# Editing a minibinder against a DUF35 domain-containing protein

The target was a DUF35 domain-containing protein from Burkholderiales.

Target sequence: MLPLLDPALYAETGTDVLPGAPALRAVRAPGGQISFPPQRYGCRVSGASGAELEDVLLTGRGRLRAFATVHIHPKPVPAVPFTIVEVALEDGPVVRGLLSATQALPIEHGAVLVTRLEETVDEAGQAVRALRFVAADPA

Starting binder sequence: GFEYGNMYVDIEIEYDEERDLIIVNVNIIALGEVSYEEVEDLAFKIARYYKEKFPDYKVIYLQDFYDLETDNTLLEMIFEKKN

Folding the sequences together gives this model.
Amino acid sequence: MLPLLDPALYAETGTDVLPGAPALRAVRAPGGQISFPPQRYGCRVSGASGAELEDVLLTGRGRLRAFATVHIHPKPVPAVPFTIVEVALEDGPVVRGLLSATQALPIEHGAVLVTRLEETVDEAGQAVRALRFVAADPA
Amino acid sequence: GFEYGNMYVDIEIEYDEERDLIIVNVNIIALGEVSYEEVEDLAFKIARYYKEKFPDYKVIYLQDFYDLETDNTLLEMIFEKKN
């Protein structure tokens, strides 16, 4: 089984709500605000410290808000073109991630996205699995 | 800026003298109903124009950002001097 590219950011397994989709690792402040990526020392706005933050898993399901396609960039990975999506998660936060290489553009307004793991390469050329967003099948 | 069909185009060019880069930012604002294809076609026409405008430079970064709520697009190009 290939290692995860970013195991601090997402799990191999899903949530009780959506067990087939890899969960996002986030933190919740005492006031209820959820942050992704999980940062324990970064933001002073909430007043919370690292010890007061709760680890939570998010389903990763949400609605597409915007996307950016990178056609040229100076680094060798990810291979161009690749698409970054902004997703308004059902769990609350707006997150960014990569769109599955198999997902055709454009995605329709109001599309629901879910997570999956896809094989790719890291900056060293090693085979890894990484989290991607993909349009959910219609109900 | 200028109008093109149902779109308004605003272009900002920034020169980063320390890194010898040219940065072109294009905001394409929907004034009415436009399709993603129409906005994308215009964005790439603008990108082609600036590639030809800077023949001693090569494009090292090209991104288009599409906002699904507004149908606006932001195109970013970064050019680096050819060796």
């Amino acid at each position: 089984m290939l290692p995860l590219l970013d195991p601090a950011l997402y799990a191999e397994t899903g949530t009780d709500v959506l067990p087939g989709a890899p969960a996002l690792r986030a933190v919740r402040a005492p006031g209820g605000q959820i942050s992704f990526p999980p940062q324990r020392y970064g933001c002073r706005v909430s007043g919370a410290s690292g010890a007061e933050l709760e680890d939570v898993l998010l389903t990763g399901r949400g609605r597409l808000r915007a996307f950016a396609t990178v056609h040229i960039h100076p680094k060798p990975v990810p291979a161009v073109p690749f698409t970054i999506v902004e997703v308004a998660l059902e769990d609350g936060p707006v997150v960014r991630g990569l769109l599955s290489a198999t997902q055709a553009l454009p995605i329709e307004h109001g599309a629901v996205l879910v997570t999956r793991l896809e094989e790719t390469v890291d900056e060293a050329g090693q085979a890894v699995r990484a989290l991607r967003f993909v349009a959910a099948d219609p109900a | 800026g200028f109008e093109y069909g149902n779109m308004y185009v605003d272009i900002e060019i920034e020169y980063d003298e320390e890194r010898d880069l040219i940065i072109v930012n294009v905001n394409i604002i929907a004034l009415g109903e436009v399709s993603y294809e129409e906005v994308e076609d215009l964005a790439f026409k603008i990108a082609r124009y600036y590639k030809e405008k800077f023949p001693d430079y090569k494009v090292i970064y090209l991104q288009d950002f599409y906002d699904l709520e507004t149908d606006n697009t932001l195109l970013e190009m970064i050019f680096e001097k050819k060796n």

All structures and binding outcomes here were computed predictions, and none was measured in an experiment.

## Step 1: E69W

E69, in a binder loop, only grazed target R65 before it was changed to tryptophan. The predicted verdict on E69W was greatly reduced binding, and the starting design remained the incumbent. The variant could not be placed on the target with confidence. So slight an original contact explained little, though the bulky ring or the loss of a negative charge near the arginine may have mattered.

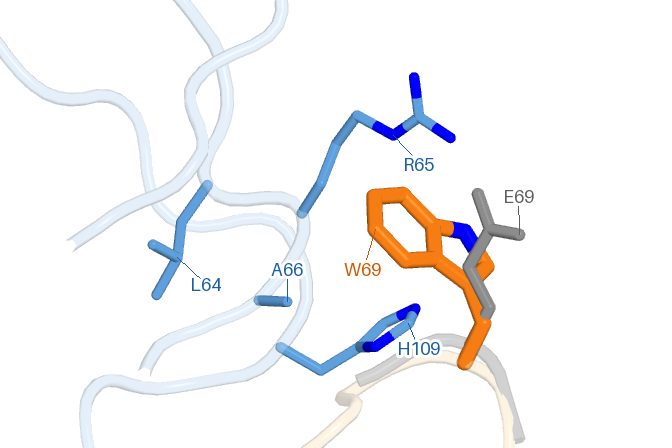
E69W near target L64, R65, A66 and H109, with the old side chain in gray, the new one in orange and target residues in blue. These views use one predicted model apiece and draw its polar contacts as dashes; the description keeps to bonds found in a majority of the models.

## Step 2: D67Q

D67, on binder strand 4, made marginal contact with target R65 and A66. Glutamine lengthened the side chain and removed its charge. Modelled against the target, D67Q showed a large loss in affinity and was dropped. No reliable bound arrangement emerged. The aspartate may have steadied the adjoining binder loop or attracted target R65, but its contacts alone did not account for the loss.

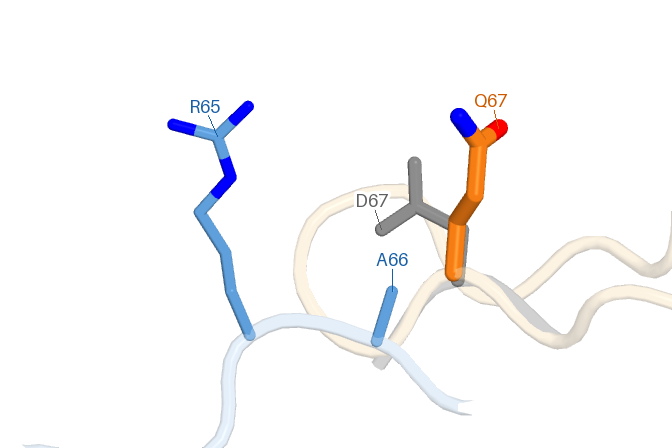
D67Q beside target R65 and A66.

## Step 3: L62E

Binder L62, also on strand 4, formed backbone hydrogen bonds with target H71 and I72 and packed against both. With glutamate there, the binder was predicted to fall far short of the incumbent, which was kept. The variant had no dependable docking position. Partly burying a charge against isoleucine probably cost too much, since a carboxylate must shed water to enter such a site.

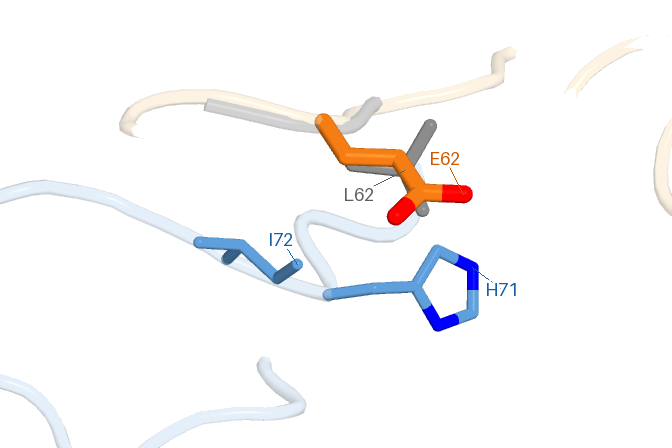
L62E overlaid on the incumbent's pose, with target H71 and I72.

## Step 4: L62V

The same leucine, lying against target H71 and I72, was shortened to valine. The modelled grip of L62V on the target loosened, so leucine stayed. Valine kept the backbone hydrogen bonds and touched both partners. Although valine generally suits a strand, its shorter reach may have filled the space less well.

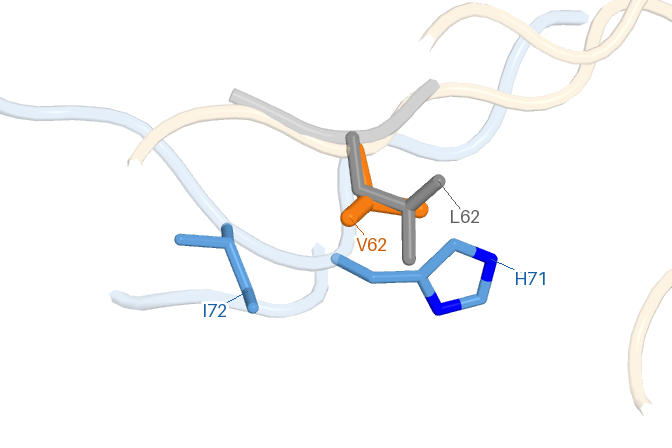
L62V beside target H71 and I72.

## Step 5: F44T

F44, on binder helix 1, rested against target H71 and was replaced by the smaller, polar threonine. Carrying F44T, the binder was impaired in predicted binding, and the incumbent stood. Threonine made no lasting contact with the target, and a hydrogen bond from binder D71 to target H109 also disappeared. The likeliest cause was the removal of a broad ring from beside the histidine.

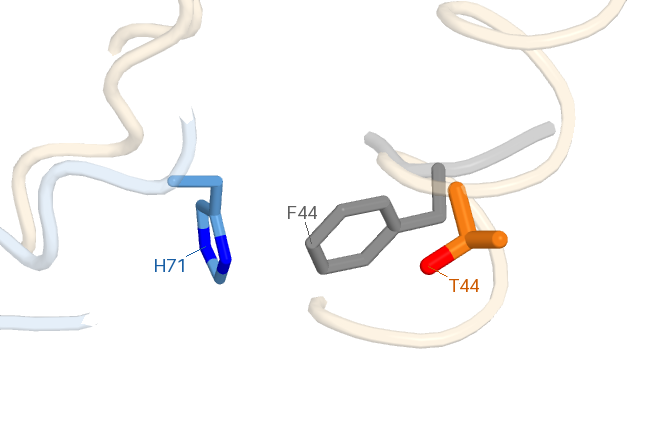
F44T with target H71.

## Step 6: Y36F

Y36, also on binder helix 1, leaned on target F67 and P106. With phenylalanine swapped in, removing only the hydroxyl, the design ended up a weaker binder in the prediction and was set aside. The ring still met both partners, while the bond from binder D71 to target H109 was again lost. The local contacts did not explain the preference for tyrosine.

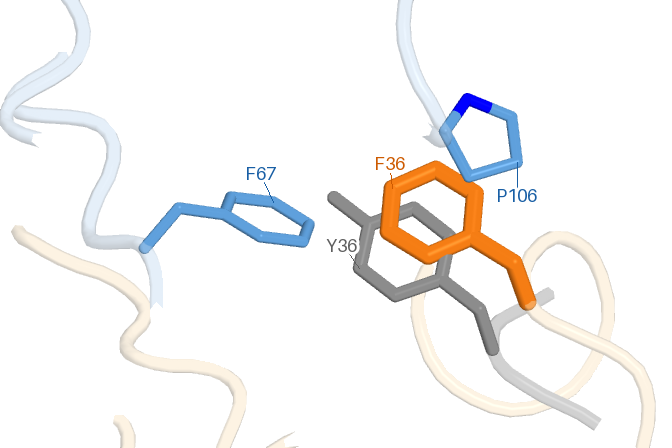
Y36F with target F67 and P106.

## Step 7: L62Y

Binder L62, paired with target H71 and I72, was enlarged to tyrosine. The computed verdict on L62Y was reduced binding, and leucine was retained. Both the backbone bonds and the packing partners survived. Taken with the glutamate and valine results, this suggested a site suited to a nonpolar side chain of about leucine's size and shape.

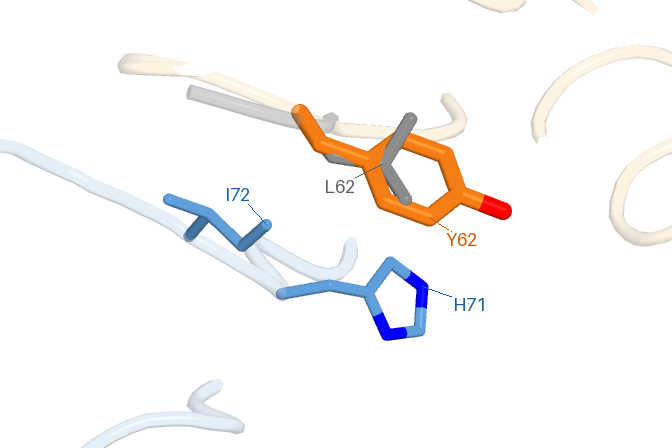
L62Y next to target H71 and I72.

## Step 8: L68R

L68, in the binder loop after strand 4, nestled against target L64, R65 and H109, with backbone hydrogen bonds to the latter two. The arginine variant, assessed against the target, showed a large loss in predicted affinity and was discarded. No trustworthy complex was obtained. A long, positively charged side chain probably fitted poorly in a partly nonpolar site beside target R65.

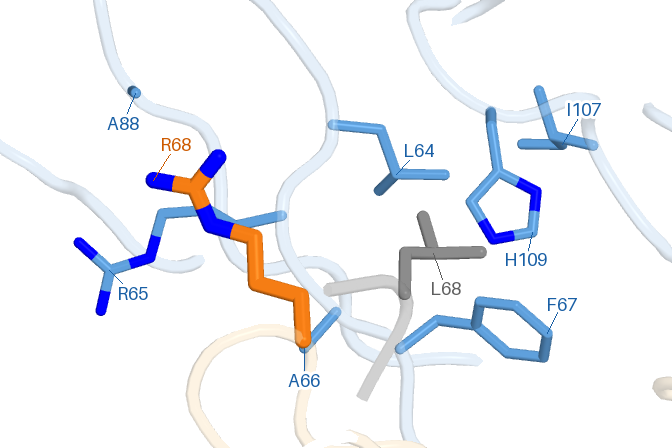
L68R overlaid on the incumbent's pose, among target residues including L64, R65, F67 and H109.

## Step 9: D64Q

D64, on binder strand 4, paired its backbone with target T69 and hydrogen-bonded to target H71. The binder carrying glutamine there was predicted to outperform the incumbent, and D64Q was carried forward.

Glutamine kept both interactions. Elsewhere, binder Y36 gained a hydrogen bond to target T69 and binder E40 came to rest against target H71, while binder D71 lost its bond to target H109. The longer, neutral amide may have let helix 1 settle more closely onto the target. Since the D71 bond vanished here too, its loss alone was an unconvincing explanation for steps 5 and 6.

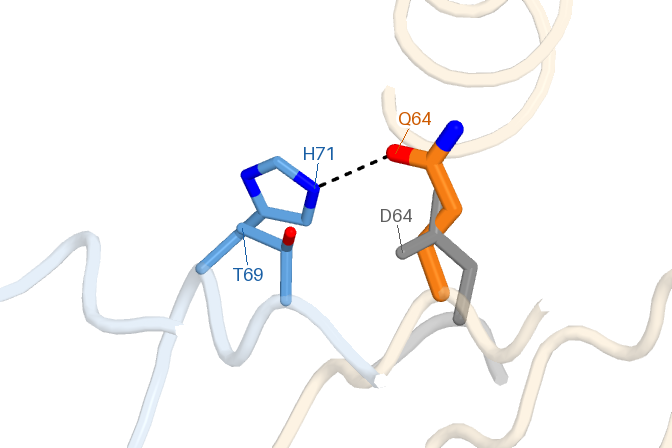
D64Q with target T69 and H71.

## Step 10: Y66H

Y66, on binder strand 4, lay against target F67 and shared backbone hydrogen bonding with it. Histidine supplied a smaller, more polar ring. The predicted grip of the Y66H variant loosened sharply, and the D64Q design remained the incumbent. Histidine preserved both kinds of contact, and binder E69 newly touched target H109. Poorer cover of the phenylalanine was possible, but the contacts did not explain so large a drop.

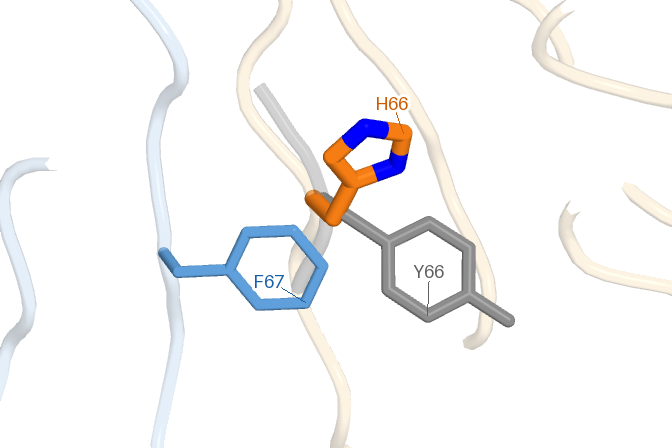
Y66H beside target F67.

## Step 11: T73I

T73, on binder strand 5, had no persistent contact with the target and was changed to isoleucine. Carrying T73I, the binder was improved in predicted binding, and D64Q+T73I became the incumbent. Isoleucine made no persistent target contact either, so the effect was presumably indirect. A nonpolar, β-branched residue may have packed better within the binder and supported the neighboring strand that met the target.

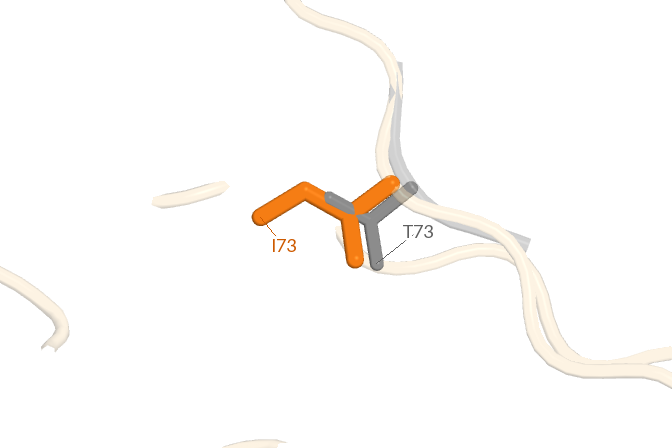
T73I, with no target residue near enough to be drawn.

## Step 12: Y66H

Binder Y66, still paired with and packed against target F67, was changed to histidine in the D64Q+T73I design. With Y66H swapped in, the variant was predicted to bind about as well as the incumbent, and tyrosine stayed.

Histidine kept the contacts with target F67, and binder E69 now hydrogen-bonded to target H109. Only T73I distinguished this variant from that of step 10, so the cost of histidine depended on the rest of the binder. Better internal support or the added hydrogen bond may have offset the smaller ring.

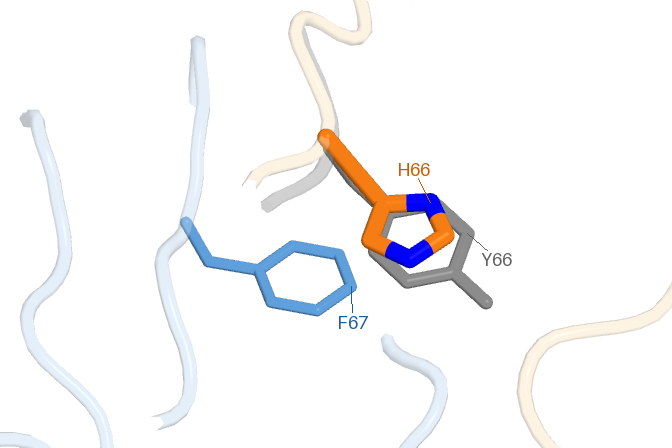
Y66H shown with target F67.

## Step 13: E40Q

E40, on binder helix 1, sat against target H71. Glutamine offered nearly the same shape without the charge. The predicted verdict on E40Q was reduced binding, and glutamate was kept. Glutamine still touched the histidine, so no lost contact explained the result. The negative charge may have provided a favorable electrostatic setting for the histidine ring.

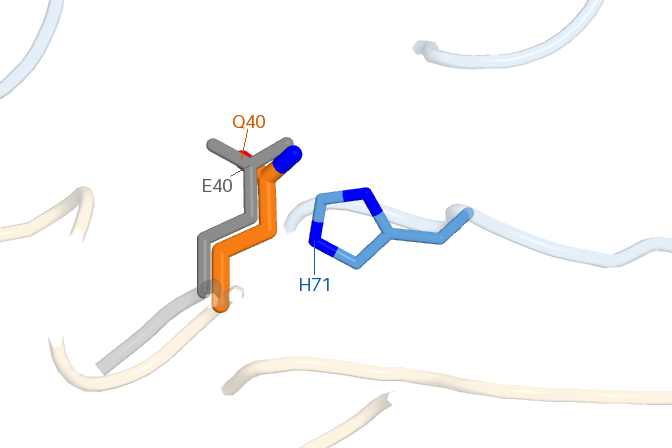
E40Q beside target H71.

## Step 14: L68D

In the incumbent, binder L68 contacted target L64, R65, F67 and H109 and paired its backbone with R65. Modelled against the target, the aspartate variant showed a large loss in affinity and was rejected. Its position on the target was uncertain. Both signs of charge had now fared badly here, which pointed to lost nonpolar packing more than to repulsion from the target's arginine.

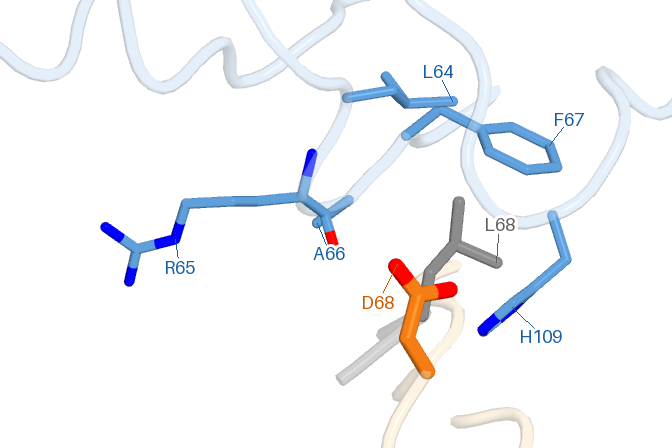
L68D overlaid on the incumbent's pose, with target L64, R65, A66, F67 and H109.

## Step 15: F44Y

Binder F44, whose ring lay on target H71, was given a hydroxyl. The binder carrying F44Y roughly matched the incumbent in predicted binding, and the edit was not adopted. Tyrosine maintained the packing against the histidine. The ring seemed to be the useful part, with the hydroxyl tolerated but adding no evident benefit.

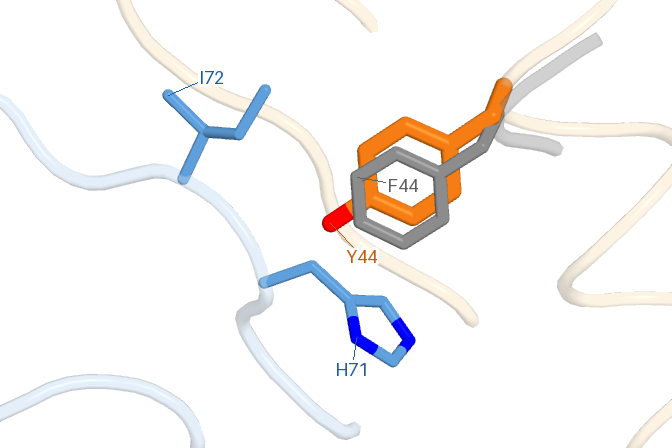
F44Y near target H71 and I72.

## Step 16: F44G

Binder F44 was next changed to glycine, deleting the side chain that met target H71. The computed grip of F44G loosened greatly, and the incumbent held. Glycine had no stable target contact, and binder Y36 lost its packing against target L105. As with threonine, the missing ring was a likely cause, and glycine's flexibility may also have unsettled the helix bearing both binder positions.

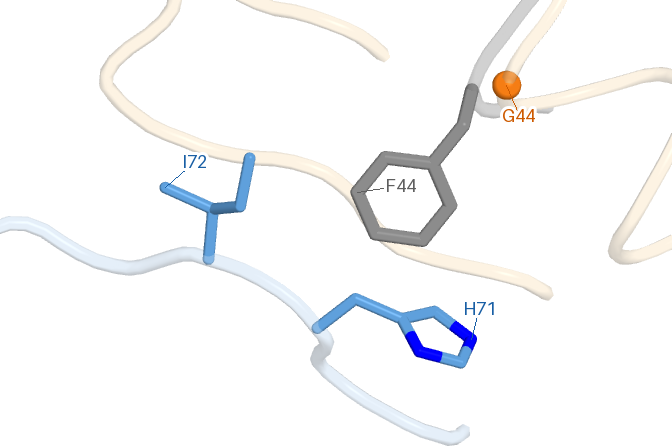
F44G near target H71 and I72.

## Step 17: Q63E

Q63, on binder strand 4, touched target A68 and was replaced by its charged counterpart, glutamate. Carrying Q63E, the binder was essentially unchanged in predicted binding, so glutamine remained. Glutamate touched the same alanine. That contact probably relied on the carbon stem common to both side chains, leaving the charged tip free to stay in water.

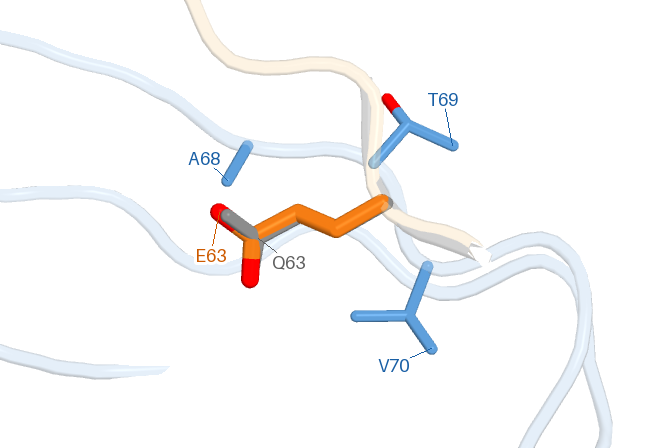
Q63E with target A68, T69 and V70.

## Step 18: L68P

Binder L68, packed among target L64, R65, F67 and H109 and backbone-bonded to R65, was changed to proline. With L68P swapped in, the design ended up a far weaker binder by prediction and was dropped. No convincing binding mode was found. Proline lacks both leucine's reach and a backbone amide hydrogen, and it restricts loop shape, so it may have disrupted packing and backbone pairing together.

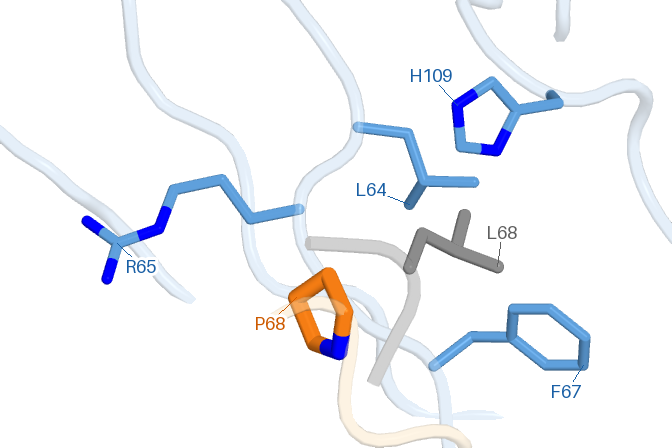
L68P overlaid on the incumbent's pose, with target L64, R65, F67 and H109.

## Step 19: L62V

Binder L62, still bonded to and resting on target H71 and I72, was changed to valine in the D64Q+T73I design. The predicted verdict on L62V was reduced binding, and the incumbent stayed. Valine retained the same bonds and partners, as in step 4. Its shortfall in both backgrounds suggested a local matter of fit that the two accepted edits did not remedy.

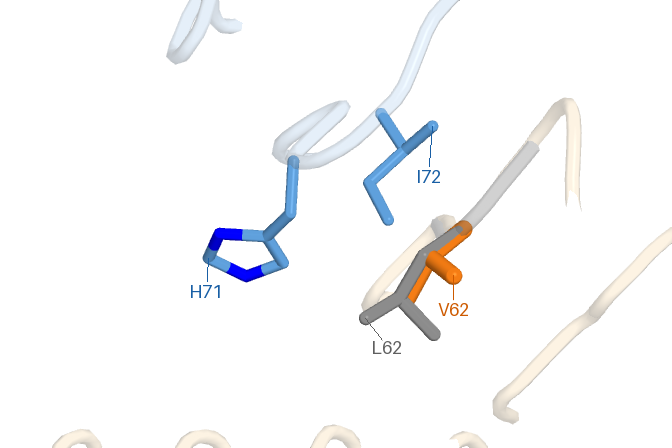
L62V shown with target H71 and I72.

## The final design: D64Q+T73I

The best design overall carried D64Q+T73I. It was predicted to bind far better than the starting design, and its interface was modelled with confidence.

Final binder sequence: GFEYGNMYVDIEIEYDEERDLIIVNVNIIALGEVSYEEVEDLAFKIARYYKEKFPDYKVIYLQQFYDLETDNILLEMIFEKKN

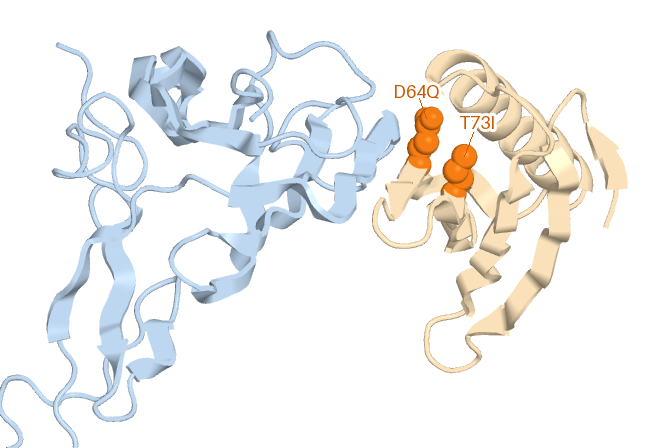
The whole final complex, with the target in pale blue, the binder in pale orange and the side chains changed by D64Q+T73I as orange spheres.

## What the predictions favored against this target

The predictions favored a binder strand paired along the target's strand from R65 to I72, with backbone hydrogen bonds from binder positions 62, 64, 66 and 68. Side chains mattered even when that pairing survived. Leucine did best at position 62, against target H71 and I72, and at position 68, in the patch formed by target L64, R65, F67 and H109. Glutamine was preferred to aspartate at binder position 64. Tyrosine was the safer ring at position 66, since histidine matched it only alongside T73I, an edit that helped without steady target contact. Binder V59, Y61 and F65 added packing but were never varied.

On binder helix 1, the favored residues were tyrosine at position 36, which reached target F67, T69, L105 and P106, and glutamate at position 40 with phenylalanine or tyrosine at position 44, both meeting target H71.

The binder changes to avoid, by these predictions, were charge or proline at position 68, glutamate or a change in size at position 62, and small residues at position 44. D67Q and E69W were also very costly despite the faint contacts of the original residues, which argued for keeping both acidic side chains near target R65. Binder position 63 was more forgiving, accepting either glutamine or glutamate.